The target was a STAS domain-containing protein from Tateyamaria.

Target sequence: MTEQILLPSRLDAKELSAFAPRLTRACSGGQVHLDASNVTHMGALAAQLIIAAARAQYAQGGTLEISAISDRAGRQLAMMGLTPEHLSEGAP

Starting antibody Fv, numbered sequentially along each chain: VH: QVQLVQSGAEVKKPGSSVKVSCKASGYTSTSRPFHWVRQAPGQGLEWIGVIFTASGYTAYNQKFKGRATITADKSTSTAYMELSSLRSEDTAVYYCAREVASPSNPGGLLPVWGQGTLVTVSS VL: QIQLTQSPSSLSASVGDRVTITCSASSSVNFIYWYQQKPGKAPKAWIYKTSNLESGVPSRFSGSGSGTDYTLTISSLQPEDFATYYCQQFDGYIYTFGGGTKVEIK

Predicted complex (target, then binder):
Amino acid sequence: MTEQILLPSRLDAKELSAFAPRLTRACSGGQVHLDASNVTHMGALAAQLIIAAARAQYAQGGTLEISAISDRAGRQLAMMGLTPEHLSEGAP
Amino acid sequence: QVQLVQSGAEVKKPGSSVKVSCKASGYTSTSRPFHWVRQAPGQGLEWIGVIFTASGYTAYNQKFKGRATITADKSTSTAYMELSSLRSEDTAVYYCAREVASPSNPGGLLPVWGQGTLVTVSS
Amino acid sequence: QIQLTQSPSSLSASVGDRVTITCSASSSVNFIYWYQQKPGKAPKAWIYKTSNLESGVPSRFSGSGSGTDYTLTISSLQPEDFATYYCQQFDGYIYTFGGGTKVEIK
């Protein structure tokens, strides 16, 4: 089963608290696609949540991919030494 | 469609090392880990280890820890496996394999395999 | 590290026979994956997540099981099913293969 999730424009601590339950429900061992094309604020907490979700998917024989990402969010990940592919790997 | 092309057969002496390469082609959409698996003549499949290419994280079968080193060059989509201190029992076909994310194969499966590289260790 | 034990290690059967191969894990696993390998060829992915057939796998194949005990069944053996079958699991990032079951046709 493939689940598609559009990420909100800001991924600060408040938005992540509201969003995390939806992400958790989607991580059931199928395929999860995160659409980050609208994201304007991507911080370390959001990146860590996504890595944890990808790791949870891998443990259940599933996957998580970032199917699209805005230029701004991509640059913010790069400043942290990360890429969408890093997040999708879910590796320690 | 993803293809994995491995380097050619090797004949090695005991005590030496071998480095086998595995180049992925026809694959552009996702980064997935490379696995190495070997099969001695008439024997079963034996998992050696994995590399996650974006993070550089590796994990190994305990049997090969200290002798096997898996690396990757993301710019060329190529993975490498080096096995040191070779013995005659290391004679085997060495395969690379890759995970591919898809709706029907979300993870944990190795659907794409290289053609294999025969490594013969003889005195 | 989880050990997978396949049985039997080899078998001979006639075309049309029902064939069952078992894979037992040393501790509980979430899923078993199956591969078919013919001589001189790389393994082919066959069954994923215990019971799901890969594209192109004939419907006479099925997989089942849970916990520590898993099976691959061929309902009516065909000449092209002559191969060695391997089970596989992973726990985190560590992969393990079973010893294989060679299926020969009489």

Every structure and binding effect described here was computed rather than measured.

Round 1 made the swap light F90H in CDR-L3, where the phenylalanine had rested against target Y58. Predicted affinity rose, and the variant became the incumbent. The histidine kept that contact and added target A59, while heavy F52 reached target Y58 and light Y93 reached target A91. A smaller, more polar ring probably fitted this spot better.

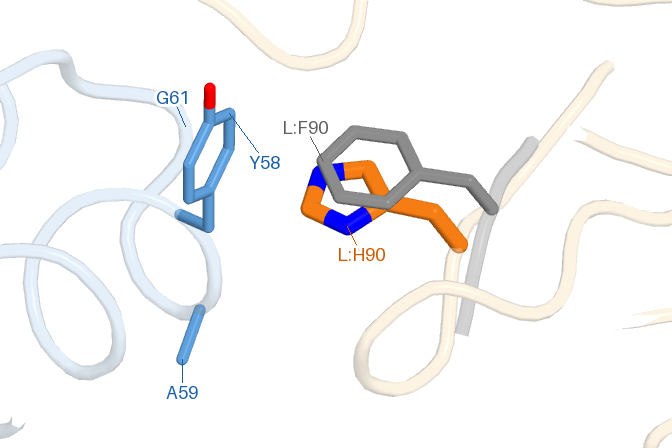
Light F90H beside target Y58, A59 and G61, with the old side chain gray, the new one orange and target residues blue. Dashes in these pictures mark polar contacts in a single prediction; the discussion ignores those that don't recur across predictions.

Round 2 combined heavy P103S with light E54Q/G92N/Y95H. The proline had only grazed target M1, T2 and Q31, and the three light residues had no lasting contact. Predicted binding was improved, and all four swaps were kept. Heavy S103 made a backbone hydrogen bond to target Q31, light H95 hydrogen-bonded to target Y58, and light H90 bonded to that tyrosine's backbone. Light Q54 and N92 stayed out of steady contact. The added polar bonds may explain the gain, though no swap was tested alone.

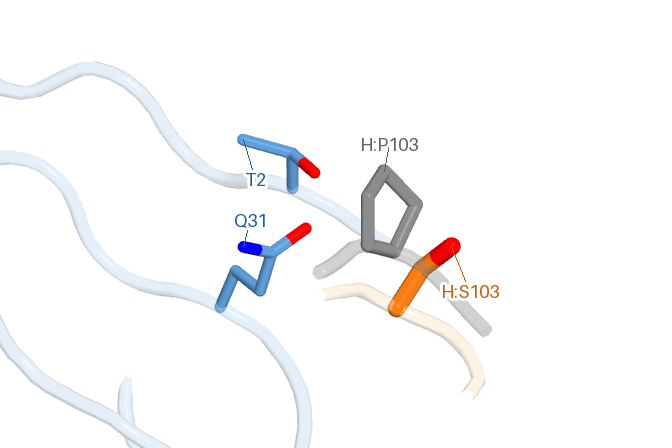
Heavy P103S with target T2 and Q31.

Round 3 tried heavy A54S/S55W/S102I with light H90F. Heavy A54 and S55 had lain against target H86 and bonded to E89, heavy S102 had brushed target Q31, and light H90 had held target Y58. Predicted binding was far weaker, so the incumbent stayed. The tryptophan covered target H86, A91 and P92, but heavy positions 53 to 55 lost their backbone bonds to target E89. Its bulk may have displaced CDR-H2, and undoing round 1 probably added to the cost.

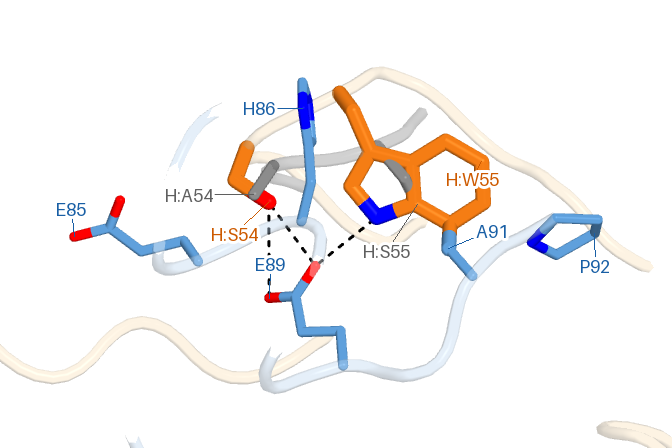
Heavy A54S/S55W with target E85, H86, E89, A91 and P92.

In round 4, heavy Y57L/S102T replaced a tyrosine lying on target A91 and P92 and a serine at the edge of target Q31. Predicted binding was essentially unchanged, and the swaps were dropped. Leucine covered the same two residues and threonine remained peripheral, suggesting that heavy position 57 could do its packing without an aromatic ring.

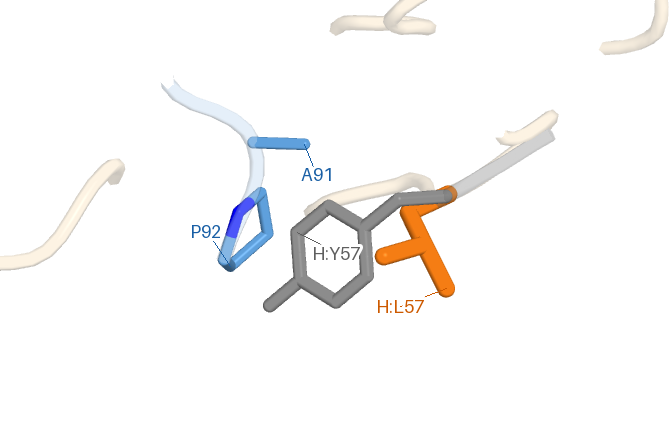
Heavy Y57L with target A91 and P92.

Round 5 tested light Y93R. The tyrosine had touched target R55, Y58 and P92 and hydrogen-bonded to the G90 backbone. This variant came out behind in the prediction. Arginine retained target Y58 and bonded to the E89 and G90 backbones, but no longer packed against R55 or P92. The extra bond apparently could not replace the ring's broad surface.

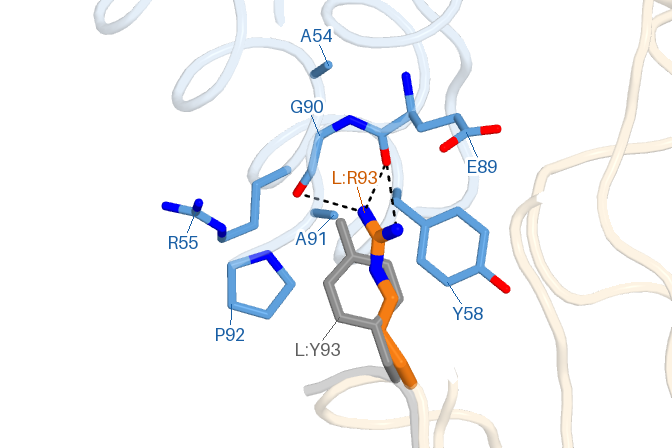
Light Y93R with target R55, Y58, E89, G90 and P92.

Round 6 introduced heavy S55R/L110I. The serine had contacted target H86 and bonded to E89, whereas the leucine had no steady partner. Predicted binding was stronger, making this the new incumbent. Arginine kept the backbone bond to target E89, lay along I51, H86 and E89, and bonded to the A91 and P92 backbones. Heavy R32 also gained a bond to the target E89 backbone. With heavy I110 still off the interface, the arginine's reach was the likelier cause, although the swaps were not separated.

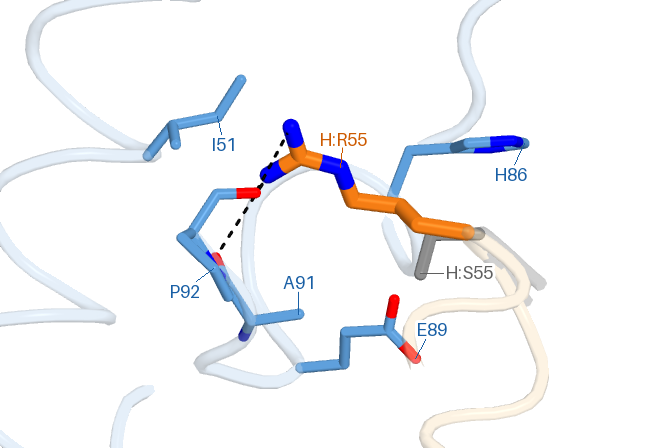
Heavy S55R with target I51, H86, E89, A91 and P92.

Round 7 made heavy S31R/T53Q/A54D/P106N. On the target, the serine had touched E85, the threonine E89, the alanine E85, H86 and E89, and the proline G61. Predicted affinity fell. Heavy R31, Q53 and N106 hardly reached their partners, and heavy D54 placed a negative charge near target E89. Both looser contact and repulsion could have contributed.

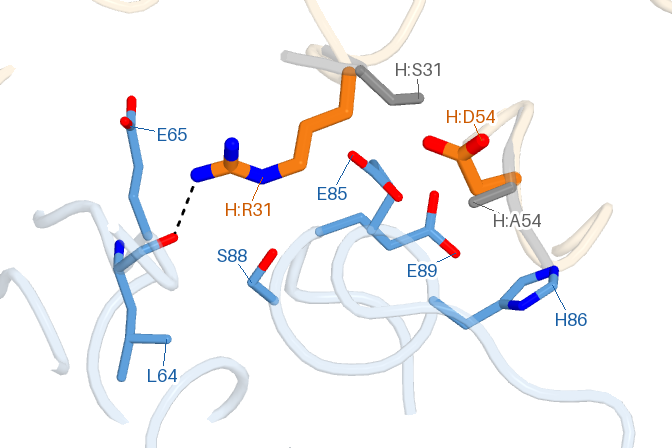
Heavy S31R/A54D with target E65, E85, H86 and E89.

Round 8 paired heavy P106L with light Y93L. The proline had sat on target G61, and the tyrosine had spanned target Y58, G90, A91 and P92. The pair was predicted to impair binding severely. Light L93 kept only target Y58 and P92 and lacked a hydroxyl to bond with G90, while heavy L106 scarcely met target G61. Heavy R32 and T53 also lost their bonds to target E89, so the damage seemed to spread beyond the swapped sites.

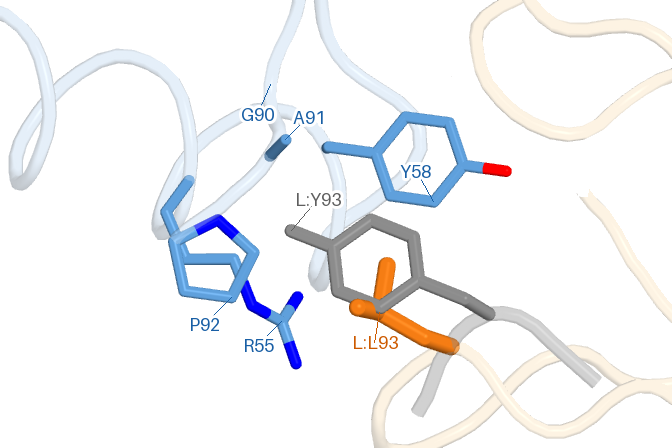
Light Y93L with target R55, Y58, G90, A91 and P92.

In round 9, heavy R55K replaced the arginine that had stretched across target I51, H86, E89, A91 and P92. Predicted affinity held about level, and the incumbent kept its arginine. Lysine preserved contact with all of these except I51, including the backbone bonds. A long side chain with a positive, hydrogen-donating tip appeared to be sufficient.

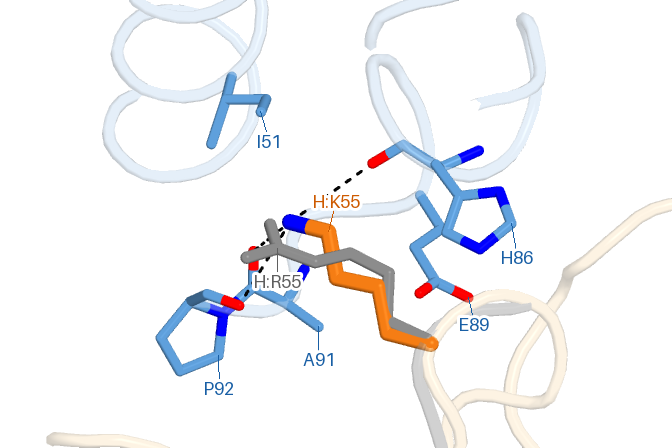
Heavy R55K with target I51, H86, E89, A91 and P92.

Round 10 joined heavy T53H/G107S to light F31Y/Y33L. Heavy T53 had made a backbone bond to target E89, and heavy G107 had paired with the target G61 and G62 backbones. Light F31 had leaned on target Q60 and G61, and light Y33 had skimmed the latter. Predicted binding was reduced. Heavy S107 and light Y31 both bonded to the target G61 loop, but heavy H53 barely reached target E89 and light L33 had no stable contact. Lost backbone bonds at target E89 may have outweighed the gains, which included a salt bridge from heavy R55 to that glutamate.

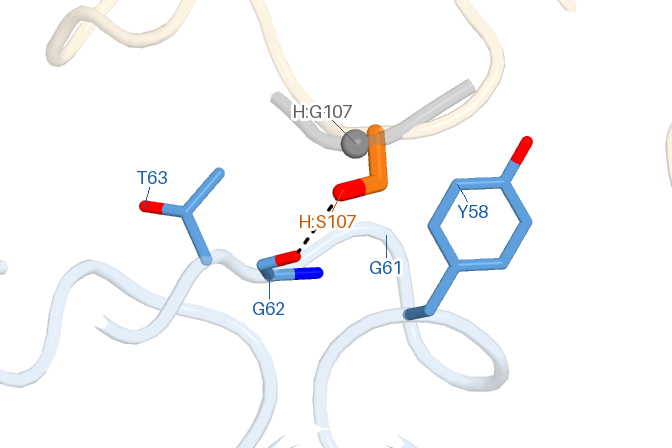
Heavy G107S with target Y58, G61, G62 and T63.

Round 11 tested heavy S31R/R55N, changing the serine on target E85 and the arginine that linked target I51 and H86 with the C-terminal tail. The variant came out behind the incumbent in the prediction. Heavy R31 still touched target E85. The asparagine kept bonds to target E89 and P92 but none of the arginine's packing, so it was probably too short, though heavy S31R may share the blame.

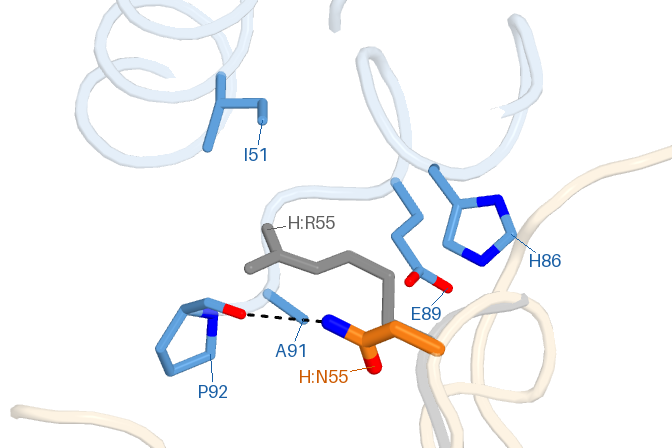
Heavy R55N with target I51, H86, E89, A91 and P92.

Round 12 made the single swap heavy F52V, where the ring had contacted target Y58, E89, G90 and A91. Predicted affinity fell sharply. Valine reached only target E89, and heavy R32 and T53 lost their bonds to that residue. The ring likely both filled the space between target Y58 and the tail and steadied the neighbouring bonds.

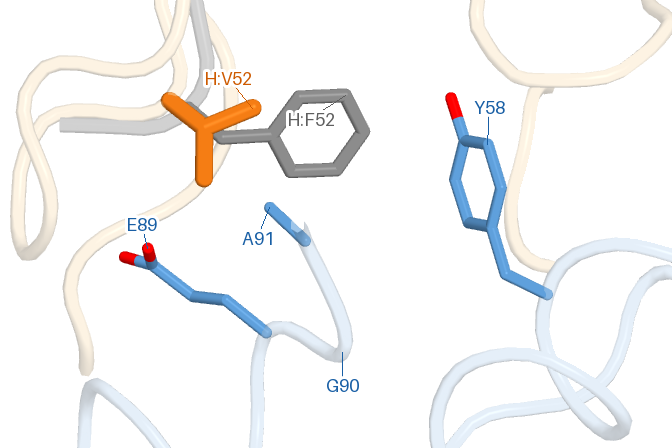
Heavy F52V with target Y58, E89, G90 and A91.

Round 13 combined heavy S103D with light F31Y. In the incumbent, the serine had only brushed target T2 and Q31, while the phenylalanine had covered target Q60 and G61. Predicted binding was weaker. Aspartate hydrogen-bonded to target T2, and tyrosine kept Q60 but lost G61. That loss or the cost of desolvating a charge may have mattered, but the contacts did not settle it.

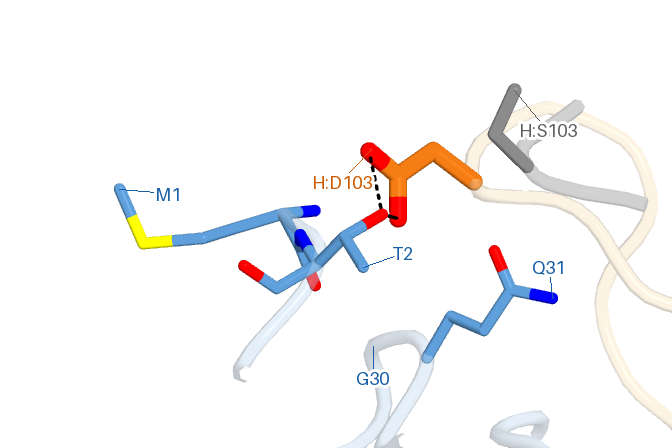
Heavy S103D with target M1, T2, G30 and Q31.

Round 14 tried light K49D/Y93I. The lysine had bonded to the target G29 and Q60 backbones, and the tyrosine had bridged target Y58 and the tail. Predicted binding was greatly reduced. The variant could not be placed reliably on the target, leaving its contacts unknown. Aspartate cannot donate the lysine's hydrogen bonds and isoleucine lacks the ring and hydroxyl, so both anchors may have failed.

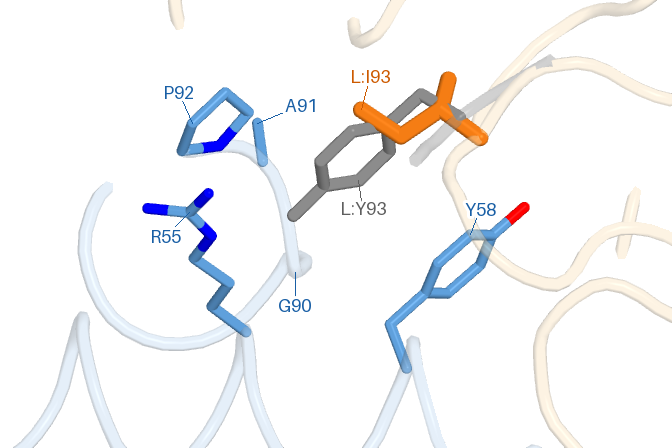
Light Y93I laid onto the incumbent's pose, with target R55, Y58, G90, A91 and P92.

In round 15, heavy F52S replaced the ring lying against target Y58, E89, G90 and A91. The swap came out far behind in the prediction. Serine hydrogen-bonded to target E89, but the packing vanished, as did the bonds from heavy R32, T53 and A54 to that glutamate. As with valine, a small side chain seemed unable to support the site.

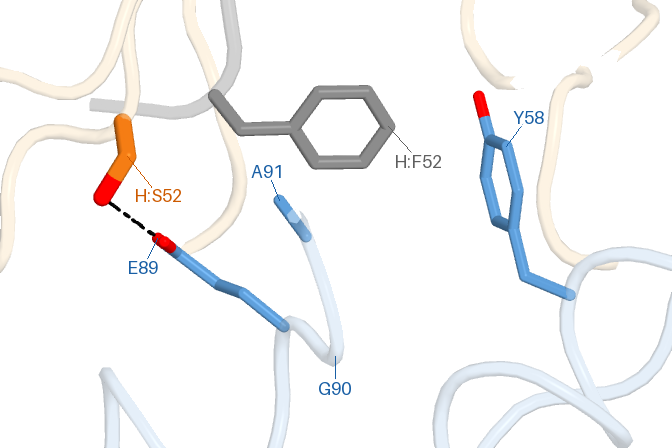
Heavy F52S with target Y58, E89, G90 and A91.

The best design overall was the incumbent from round 6, carrying heavy S55R/P103S/L110I and light E54Q/F90H/G92N/Y95H. Its predicted binding was far stronger than the starting antibody's, and its interface was modelled with confidence.

Final design: VH: QVQLVQSGAEVKKPGSSVKVSCKASGYTSTSRPFHWVRQAPGQGLEWIGVIFTARGYTAYNQKFKGRATITADKSTSTAYMELSSLRSEDTAVYYCAREVASSSNPGGLIPVWGQGTLVTVSS VL: QIQLTQSPSSLSASVGDRVTITCSASSSVNFIYWYQQKPGKAPKAWIYKTSNLQSGVPSRFSGSGSGTDYTLTISSLQPEDFATYYCQQHDNYIHTFGGGTKVEIK

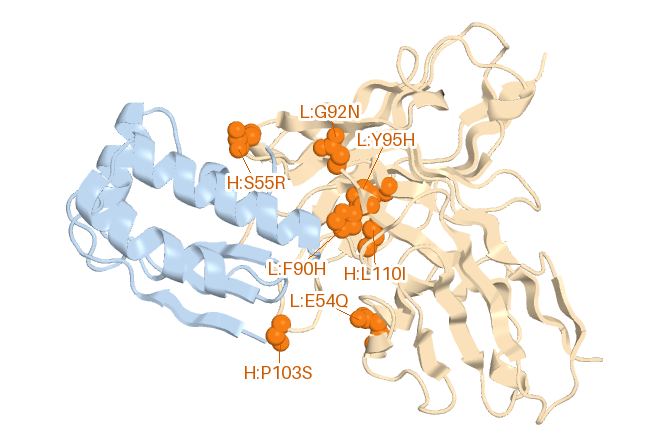
The final complex, with the target pale blue, the binder pale orange and side chains that differ from the start as orange spheres.

The predictions favored a binder that gripped target Y58, the G61 loop and the stretch from E85 to P92 together. Aromatic rings at heavy F52 and light Y93 bridged target Y58 and the tail, while histidines at light 90 and 95 gave that tyrosine compact, polar neighbours. Heavy 55 did best with a long, positive side chain, either arginine or lysine, and heavy 57 tolerated leucine in place of tyrosine. On evidence from combined swaps only, the predictions also favored small residues at heavy 53 and 54 beside target E89, and keeping heavy P106, heavy G107, light F31 and light K49 around target Q60 to G62.

They disfavored shrinking heavy F52 or removing the ring at light Y93. Less certainly, they also disfavored tryptophan or asparagine at heavy 55 and acidic residues at heavy 54 or light 49. New side-chain hydrogen bonds generally did not make up for lost aromatic packing or lost backbone bonds at target E89.